How does a small helical protein hold on to a surface where greasy side chains alternate with glycines, which offer little but backbone? This site had both, along with charged groups, so a binder had to reconcile nonpolar contact with the needs of polar atoms. The target was a thioesterase domain-containing protein from Saitoella complicata, and the binder an 83-residue minibinder.

The target sequence: MSDSSPKSSDADKIAYLTSILTSPLMSSGHQKHLLRTLKAVSVDDDWNIVLEMEVDDELCNPMGNLHGGAMALIVDVCTSFSGMGRGIGIAVSRNLSVSYLRPAPSGCKIQIETEVVSISKRMTLYRCTIRDAETKKIIAIGEHDKAILGGSHKL

The starting binder: MPKYTKYQLLAMLHQLLVYMMKNGLYDFDELFDEDADDEDDTSDFAKVLRALRILGSDDVSEEELERIAEIVEEIRRKYAARQ

The predicted pose of the binder on its target:
Amino acid sequence: MSDSSPKSSDADKIAYLTSILTSPLMSSGHQKHLLRTLKAVSVDDDWNIVLEMEVDDELCNPMGNLHGGAMALIVDVCTSFSGMGRGIGIAVSRNLSVSYLRPAPSGCKIQIETEVVSISKRMTLYRCTIRDAETKKIIAIGEHDKAILGGSHKL
Amino acid sequence: MPKYTKYQLLAMLHQLLVYMMKNGLYDFDELFDEDADDEDDTSDFAKVLRALRILGSDDVSEEELERIAEIVEEIRRKYAARQ
């Protein structure tokens, strides 16, 4: 047991996520623009990630609230970062589901929390919770099921 | 001392993977063949996927980091020469 072990790897993980978020090769076009304020806040040993971003008018429906489609994109993108941190190379979505529970008005800051539920030889399952960063009230809950591609899987 | 950290190599490997996929530098059958034997497969694409899996484990030795760094550098040089 060592409580004094530094978490220097957390800074390295955040640097990695930042490099993905800013890389022209790894992020492109529509996705990069829409999620331009997205930043990584923390990453744990299991690659459960906390990210934050701002809700601006471009992301909103005519009512002035974060669009449901944008929330689905957020769930898709952010949970995939957890898989990449765990060494998943290529994966394709099999199921993406989002339950929309509360509006997120333009101007608010949201916190995106990912959870790696399972990684097996062929499949990954993630959960995601989007919260208001100030009140911590849940805005949306998502699940993302991805199939791993690219040959045999190592022990 | 390894030349690169685990997460530096992870970023480099993911960048290589995206590059390979964008340029068709892979065997399409490798994406869907769950019976593929990595020991028999020497393609650059397979090497990148294997390296990613090794880096995703909890116990990556300094020796493995050095070996993966050599693979990454070899592949990068190969693709730089194709300009």

Every structure and outcome here came from a computational model, and none was tested in the lab.

At the start, the binder's first helix ran from the target's Asp12, Lys13 and Trp47, past Tyr16 and Met84, to Leu25 and Ile90. Its second and third helices met the target's Ile90, Leu149 and Gly150. In each step, a script made swaps in the incumbent, the best design so far, and compared the result with it.

The first step, E30D + E34P, left predicted affinity about the same. Binder position 30 made no lasting contact as either acid. The binder's Glu34, in a loop, had formed a salt bridge with the target's Arg122, and proline replaced this with a hydrogen bond from its backbone. That may have compensated for the lost charge pair. The starting design remained the incumbent.

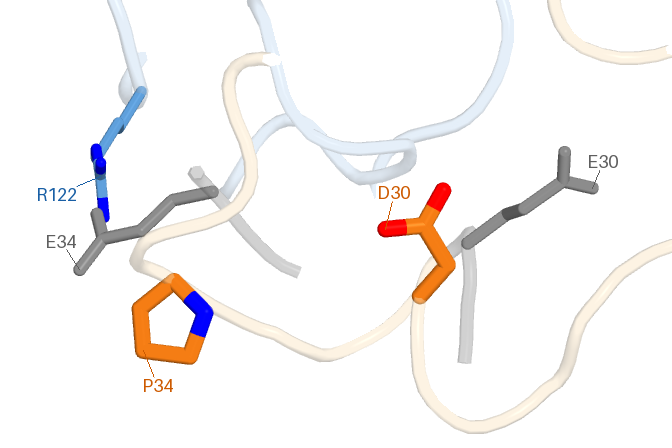
E34P and E30D with the target's Arg122, the old side chains in gray, the new in orange and target residues in blue. Throughout, dashed lines are the polar contacts of just the one model drawn; the text goes by what most predictions agree on, which may be fewer bonds.

L17T also ranked about level. On the first helix, leucine had rested against the target's Gly89 and Ile90, whereas the smaller threonine only grazed Gly89. The binder's His14 meanwhile moved its backbone hydrogen bond from the target's Ile88 to Met84 and leaned on Tyr16, possibly offsetting the loss.

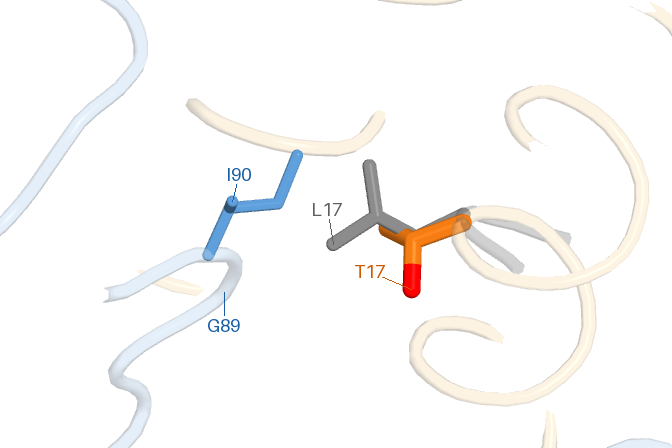
L17T beside the target's Gly89 and Ile90.

E34D made no real difference to the score. Aspartate is one carbon shorter than glutamate, yet it kept the salt bridge to the target's Arg122 and lay against that residue too. The binder's loop seemed able to accommodate either length.

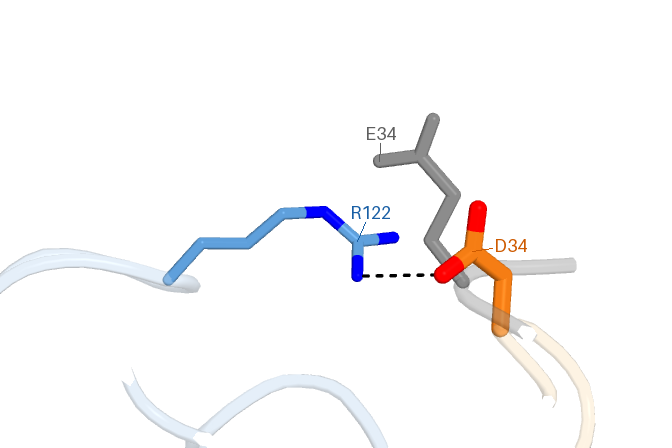
E34D with the target's Arg122.

With R53F + G56A, predicted affinity decreased. Both positions lay on the third helix, where Arg53 had brushed the target's Gly87, His153 and Lys154, and Gly56 had skimmed Arg86 and Gly87. The model could not place the variant reliably. A rigid ring or an added methyl group might have crowded the target's loops, but either swap could have been responsible.

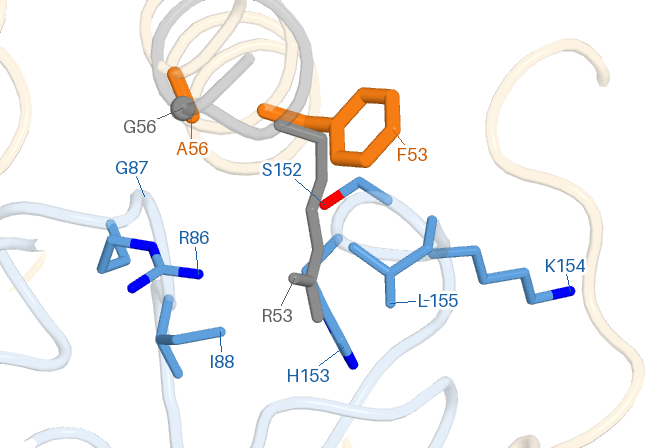
R53F and G56A near the target's Arg86 to Ile88 and Ser152 to Leu155.

L49W + G56S was inferior by the score, and its binding arrangement was also uncertain. Leu49, on the third helix, had fitted against the target's Ile90 and Gly150, where tryptophan may have been too bulky. Both variants that gave binder position 56 a side chain had now failed to settle, suggesting limited room, although neither isolated that change.

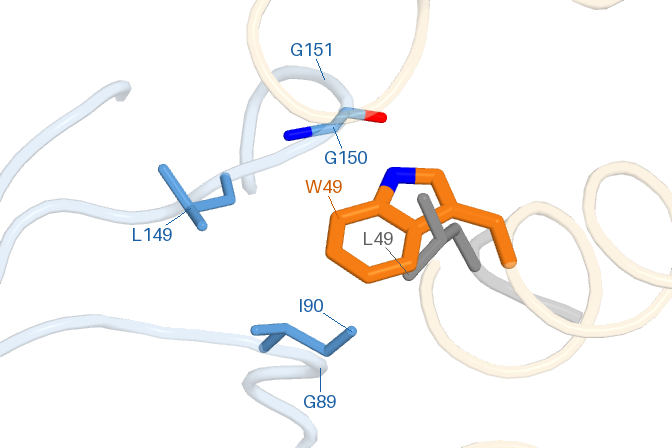
L49W near the target's Gly89, Ile90 and Leu149 to Gly151.

H14Y + Q15H was about as likely to bind as the incumbent, by the model. On the first helix, His14 had touched the target's Met84 and hydrogen-bonded to Tyr16 and the Ile88 backbone. Tyrosine lost the bond to Tyr16 but bonded to the backbones of Met84 and Ile88, with its ring against all three and Leu25. Histidine at binder position 15, like glutamine, made only glancing contact. One polar ring had apparently stood in for another.

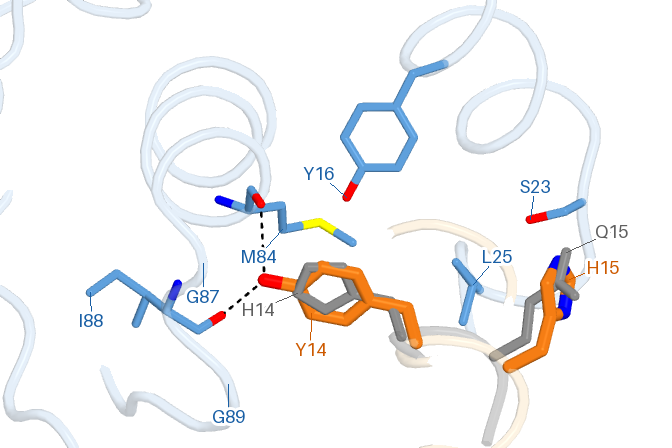
H14Y and Q15H among the target's Tyr16, Ser23, Leu25, Met84 and Gly87 to Gly89.

Predicted affinity held steady with E30M. Methionine reached from the second helix to the target's Gly150, whereas glutamate had found no regular partner. A new contact was evidently not enough to improve the design, and the swap was not kept.

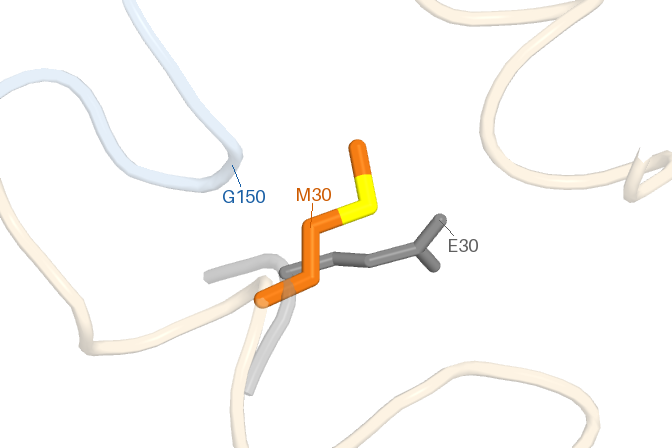
E30M next to the target's Gly150.

F45E + R53K ranked much like the incumbent. Glutamate gave up the contact that Phe45 had made from the third helix to the target's Ile90, and the binder's Leu49 lost touch with Gly150. Lysine at position 53 stayed positive and peripheral, just reaching the target's Gly87 and Ser152. The tolerance of these losses suggested that Phe45 was not essential.

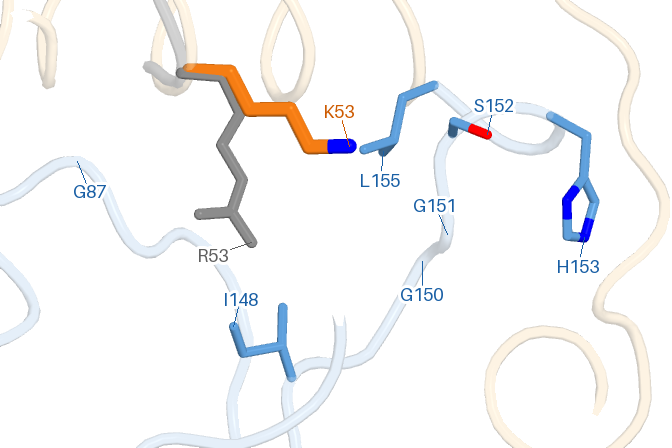
R53K near the target's Gly87, Ile148, Gly150 to His153 and Leu155.

Predicted affinity was lower for L49S + R53Y. Serine lost leucine's hold on the target's Ile90 and Gly150 and only skirted Gly151 and Ser152. Tyrosine lay more firmly against the target's Ser152 and His153 than arginine had, but the pair still lost ground. Binder position 49 may have needed a medium-sized nonpolar group, though both of its replacements came with a second swap.

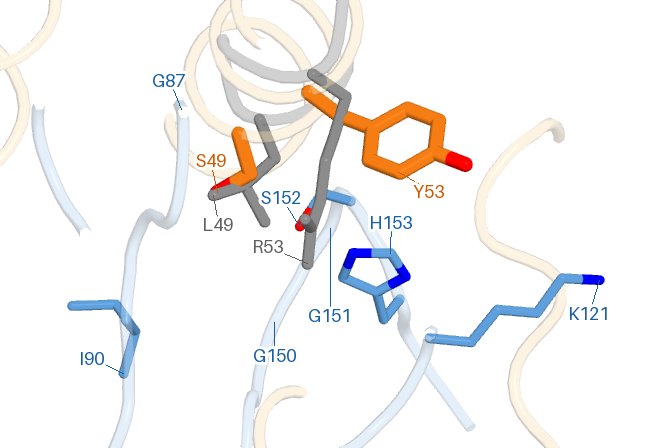
R53Y and L49S with the target's Gly87, Ile90, Lys121 and Gly150 to His153.

H14F + L31A ranked worse. Phenylalanine still touched the target's Met84, but its side chain could not make histidine's hydrogen bonds. On the second helix, Leu31 had nestled against the target's Ile90 and Leu149 and formed a backbone-to-backbone hydrogen bond with Gly150; alanine retained only faint contact with Gly150. The binder shifted, bringing its Phe28 onto the target's Ile90. Either loss could have loosened the original fit.

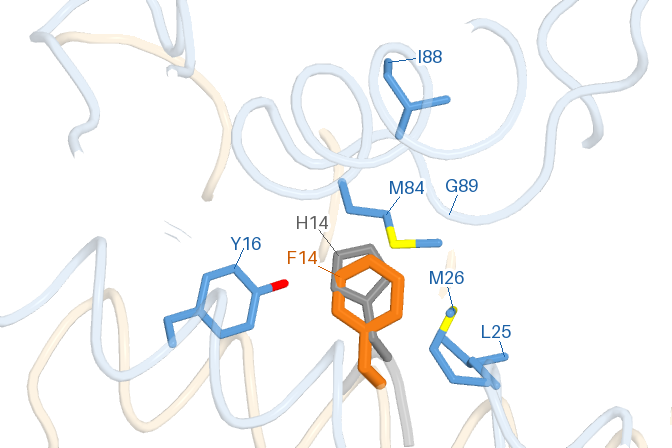
H14F among the target's Tyr16, Leu25, Met26, Met84, Ile88 and Gly89.

L10A + L17A was far less likely to bind, by the model, and yielded no dependable placement. These first-helix leucines had covered two patches of the target, Leu10 at Tyr16 and Gly85, and Leu17 at Gly89 and Ile90. Alanine offers much less nonpolar surface. Since threonine had been tolerated at position 17, the loss of Leu10, or of both together, was the likelier cause.

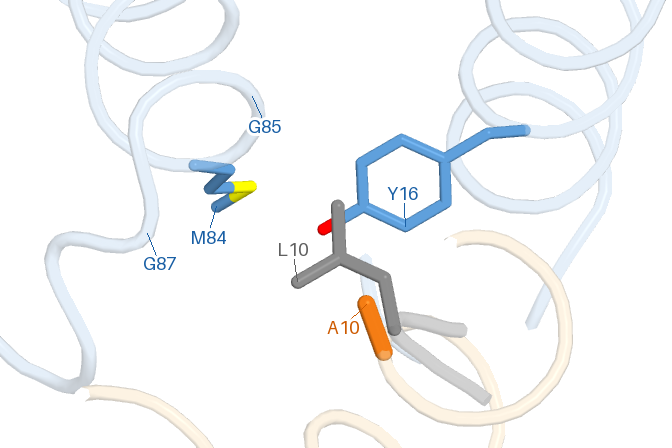
L10A near the target's Tyr16, Met84, Gly85 and Gly87.

Y7F + R53V lowered predicted affinity. Near the start of the first helix, phenylalanine kept tyrosine's contacts with the target's Asp12, Lys13 and Trp47, while valine at position 53 settled against the target's Lys154. The binder's His14 lost its bond to the Ile88 backbone, but that had also happened without penalty in L17T. The contacts offered no clear explanation.

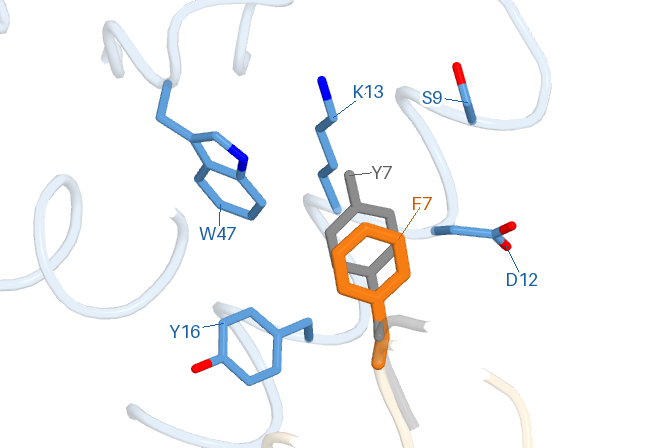
Y7F beside the target's Ser9, Asp12, Lys13, Tyr16 and Trp47.

V18F + A81V was superior by the score and became the incumbent. Valine at first-helix position 18 had touched the target's Leu25, and the longer phenylalanine reached Met26, whose flexible, sulfur-containing side chain suits an aromatic ring. Position 81, on the fourth helix, had no persistent target contact before or after. Phe18 was thus the more plausible source of the gain, though it was not tested alone.

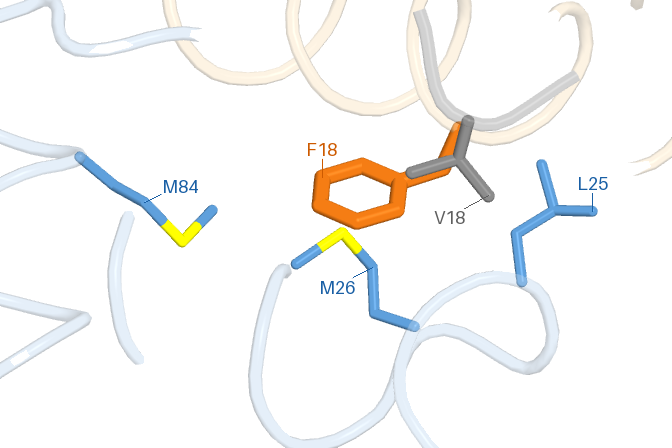
V18F with the target's Leu25, Met26 and Met84.

Predicted affinity increased with T5K, which was carried forward as well. In the loop before the first helix, threonine had hardly reached the target's Asp12. Lysine, longer and positively charged, formed a salt bridge with it, and the binder's Tyr7 gained a hydrogen bond to the target's Trp47. This single swap probably helped by securing that end of the helix.

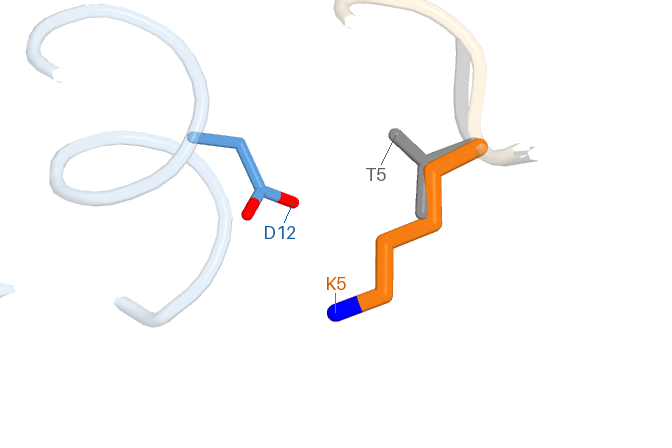
T5K with the target's Asp12.

H14Y + D38N ranked far worse. Tyrosine bonded to the backbones of the target's Met84, Ile88 and Gly89 but lacked histidine's bond to Tyr16. In a binder loop, asparagine lost Asp38's faint contact with the target's Gly150. Tyr14 had been tolerated earlier, so the contacts did not readily explain the drop. The ring may have fitted less well with Phe18 now one helical turn away, or the lost charge at position 38 may have mattered.

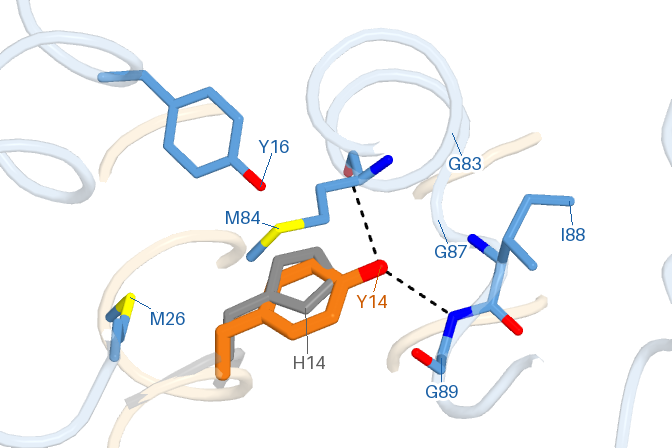
H14Y among the target's Tyr16, Met26, Gly83, Met84 and Gly87 to Gly89.

M21L left predicted affinity essentially unchanged. Both side chains lay against the target's Ile90 from the first helix, so either medium-sized nonpolar group appeared to serve. The incumbent kept its methionine.

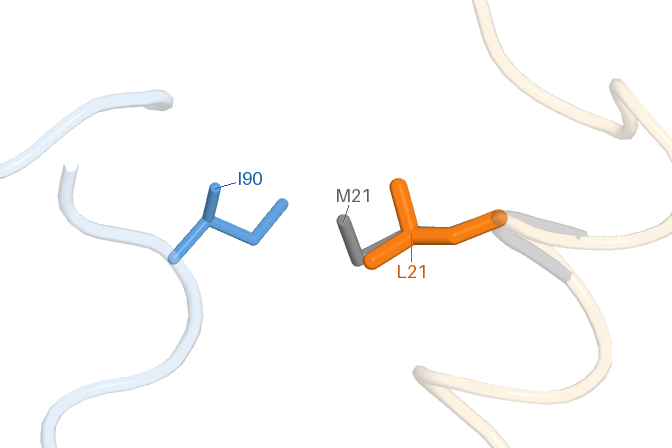
M21L against the target's Ile90.

Y7D + H14N was far inferior by the score, and the model found no trustworthy way to seat it. Tyr7 had spanned the target's Asp12, Lys13 and Trp47, hydrogen-bonding to the last. Aspartate removed that ring and put a negative charge near Asp12. Asparagine can form hydrogen bonds, but may have been too short to reproduce His14's links to the target's Tyr16 and Ile88. The cost could not be divided between them.

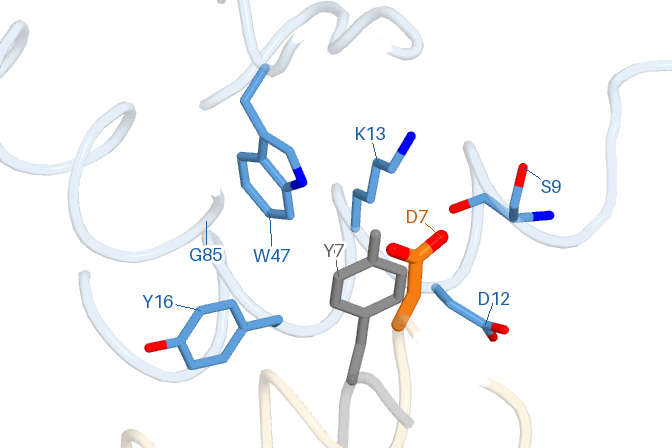
Y7D near the target's Ser9, Asp12, Lys13, Tyr16, Trp47 and Gly85.

Q15I + L52I ranked better and took over as the incumbent. On the first helix, Gln15 had hovered near the target's Ser19, Ser23 and Leu25, while isoleucine sat against Ser23. On the third, isoleucine turned Leu52's light touch on the target's Gly87 and Gly89 into firm contact, and the binder's Leu49 now met Gly89 too. Glycine leaves backbone exposed, which a branched side chain may have covered more snugly. Either swap, or both, could have supplied the gain.

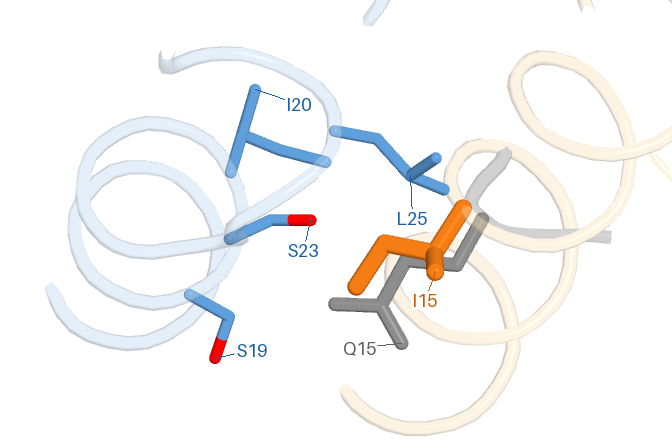
Q15I beside the target's Ser19, Ile20, Ser23 and Leu25.

L16I + K22E produced no appreciable change in predicted affinity. First-helix position 16 stayed clear of the target with either side chain. The binder's Lys22, originally hydrogen-bonded to the backbone of the target's Leu25, by now only grazed that residue, so glutamate probably had little to lose. Neither swap was kept.

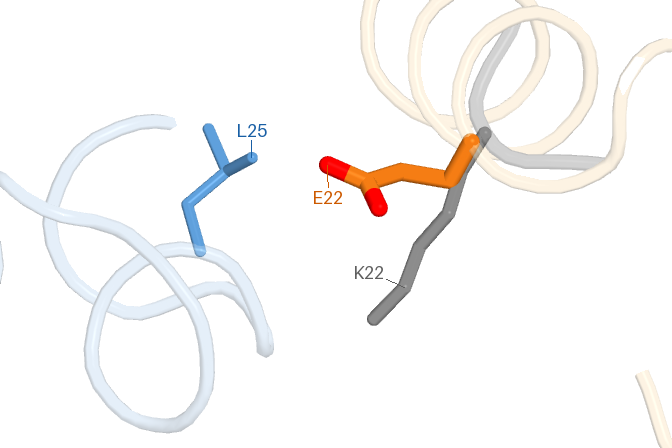
K22E near the target's Leu25.

The best design overall therefore carried T5K + Q15I + V18F + L52I + A81V. It ranked far better than the start, and the model was confident about its interface.

The final binder: MPKYKKYQLLAMLHILLFYMMKNGLYDFDELFDEDADDEDDTSDFAKVLRAIRILGSDDVSEEELERIAEIVEEIRRKYAVRQ

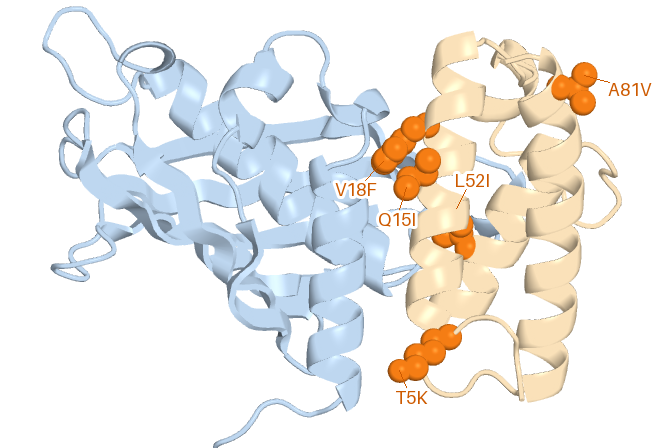
The whole final complex, with the target in pale blue, the binder in pale orange and side chains that differ from the start as orange spheres.

For this target, the predictions favored a first helix that combined nonpolar cover with well-placed polar groups. At one end, the binder's Lys5 paired with the target's Asp12, and Tyr7 lay across Asp12, Lys13 and Trp47. In the middle, the binder's Leu10 and Ala11 met the target's Tyr16, while His14 supplied a ring able to hydrogen-bond to Tyr16 and the Ile88 backbone. Further along, the binder's Ile15 met the target's Ser23, and Phe18 ended up among Ile20, Leu25, Met26 and Met84.

Around the target's Gly87, Gly89 and Ile90, the model favored medium-sized nonpolar side chains, supplied by the binder's Leu17, Met21, Leu49 and Ile52. The binder's Leu31 and Phe32 covered the target's Leu149, with Leu31 also bonding to the Gly150 backbone. Binder positions 21, 22, 30, 34 and 45 accepted the replacements tried, and position 17 accepted threonine.

The predictions argued against shrinking binder positions 10 and 17 together and, more tentatively because the swaps came in pairs, against replacing Tyr7 or His14, trimming Leu31, making Leu49 much larger or smaller, or giving Gly56 a side chain. At position 53, only arginine and lysine appeared in designs that held their rank. Extra contact alone did not reliably help: the favored designs kept the central hydrogen bonds while adding a complementary charge and closer nonpolar fit around them.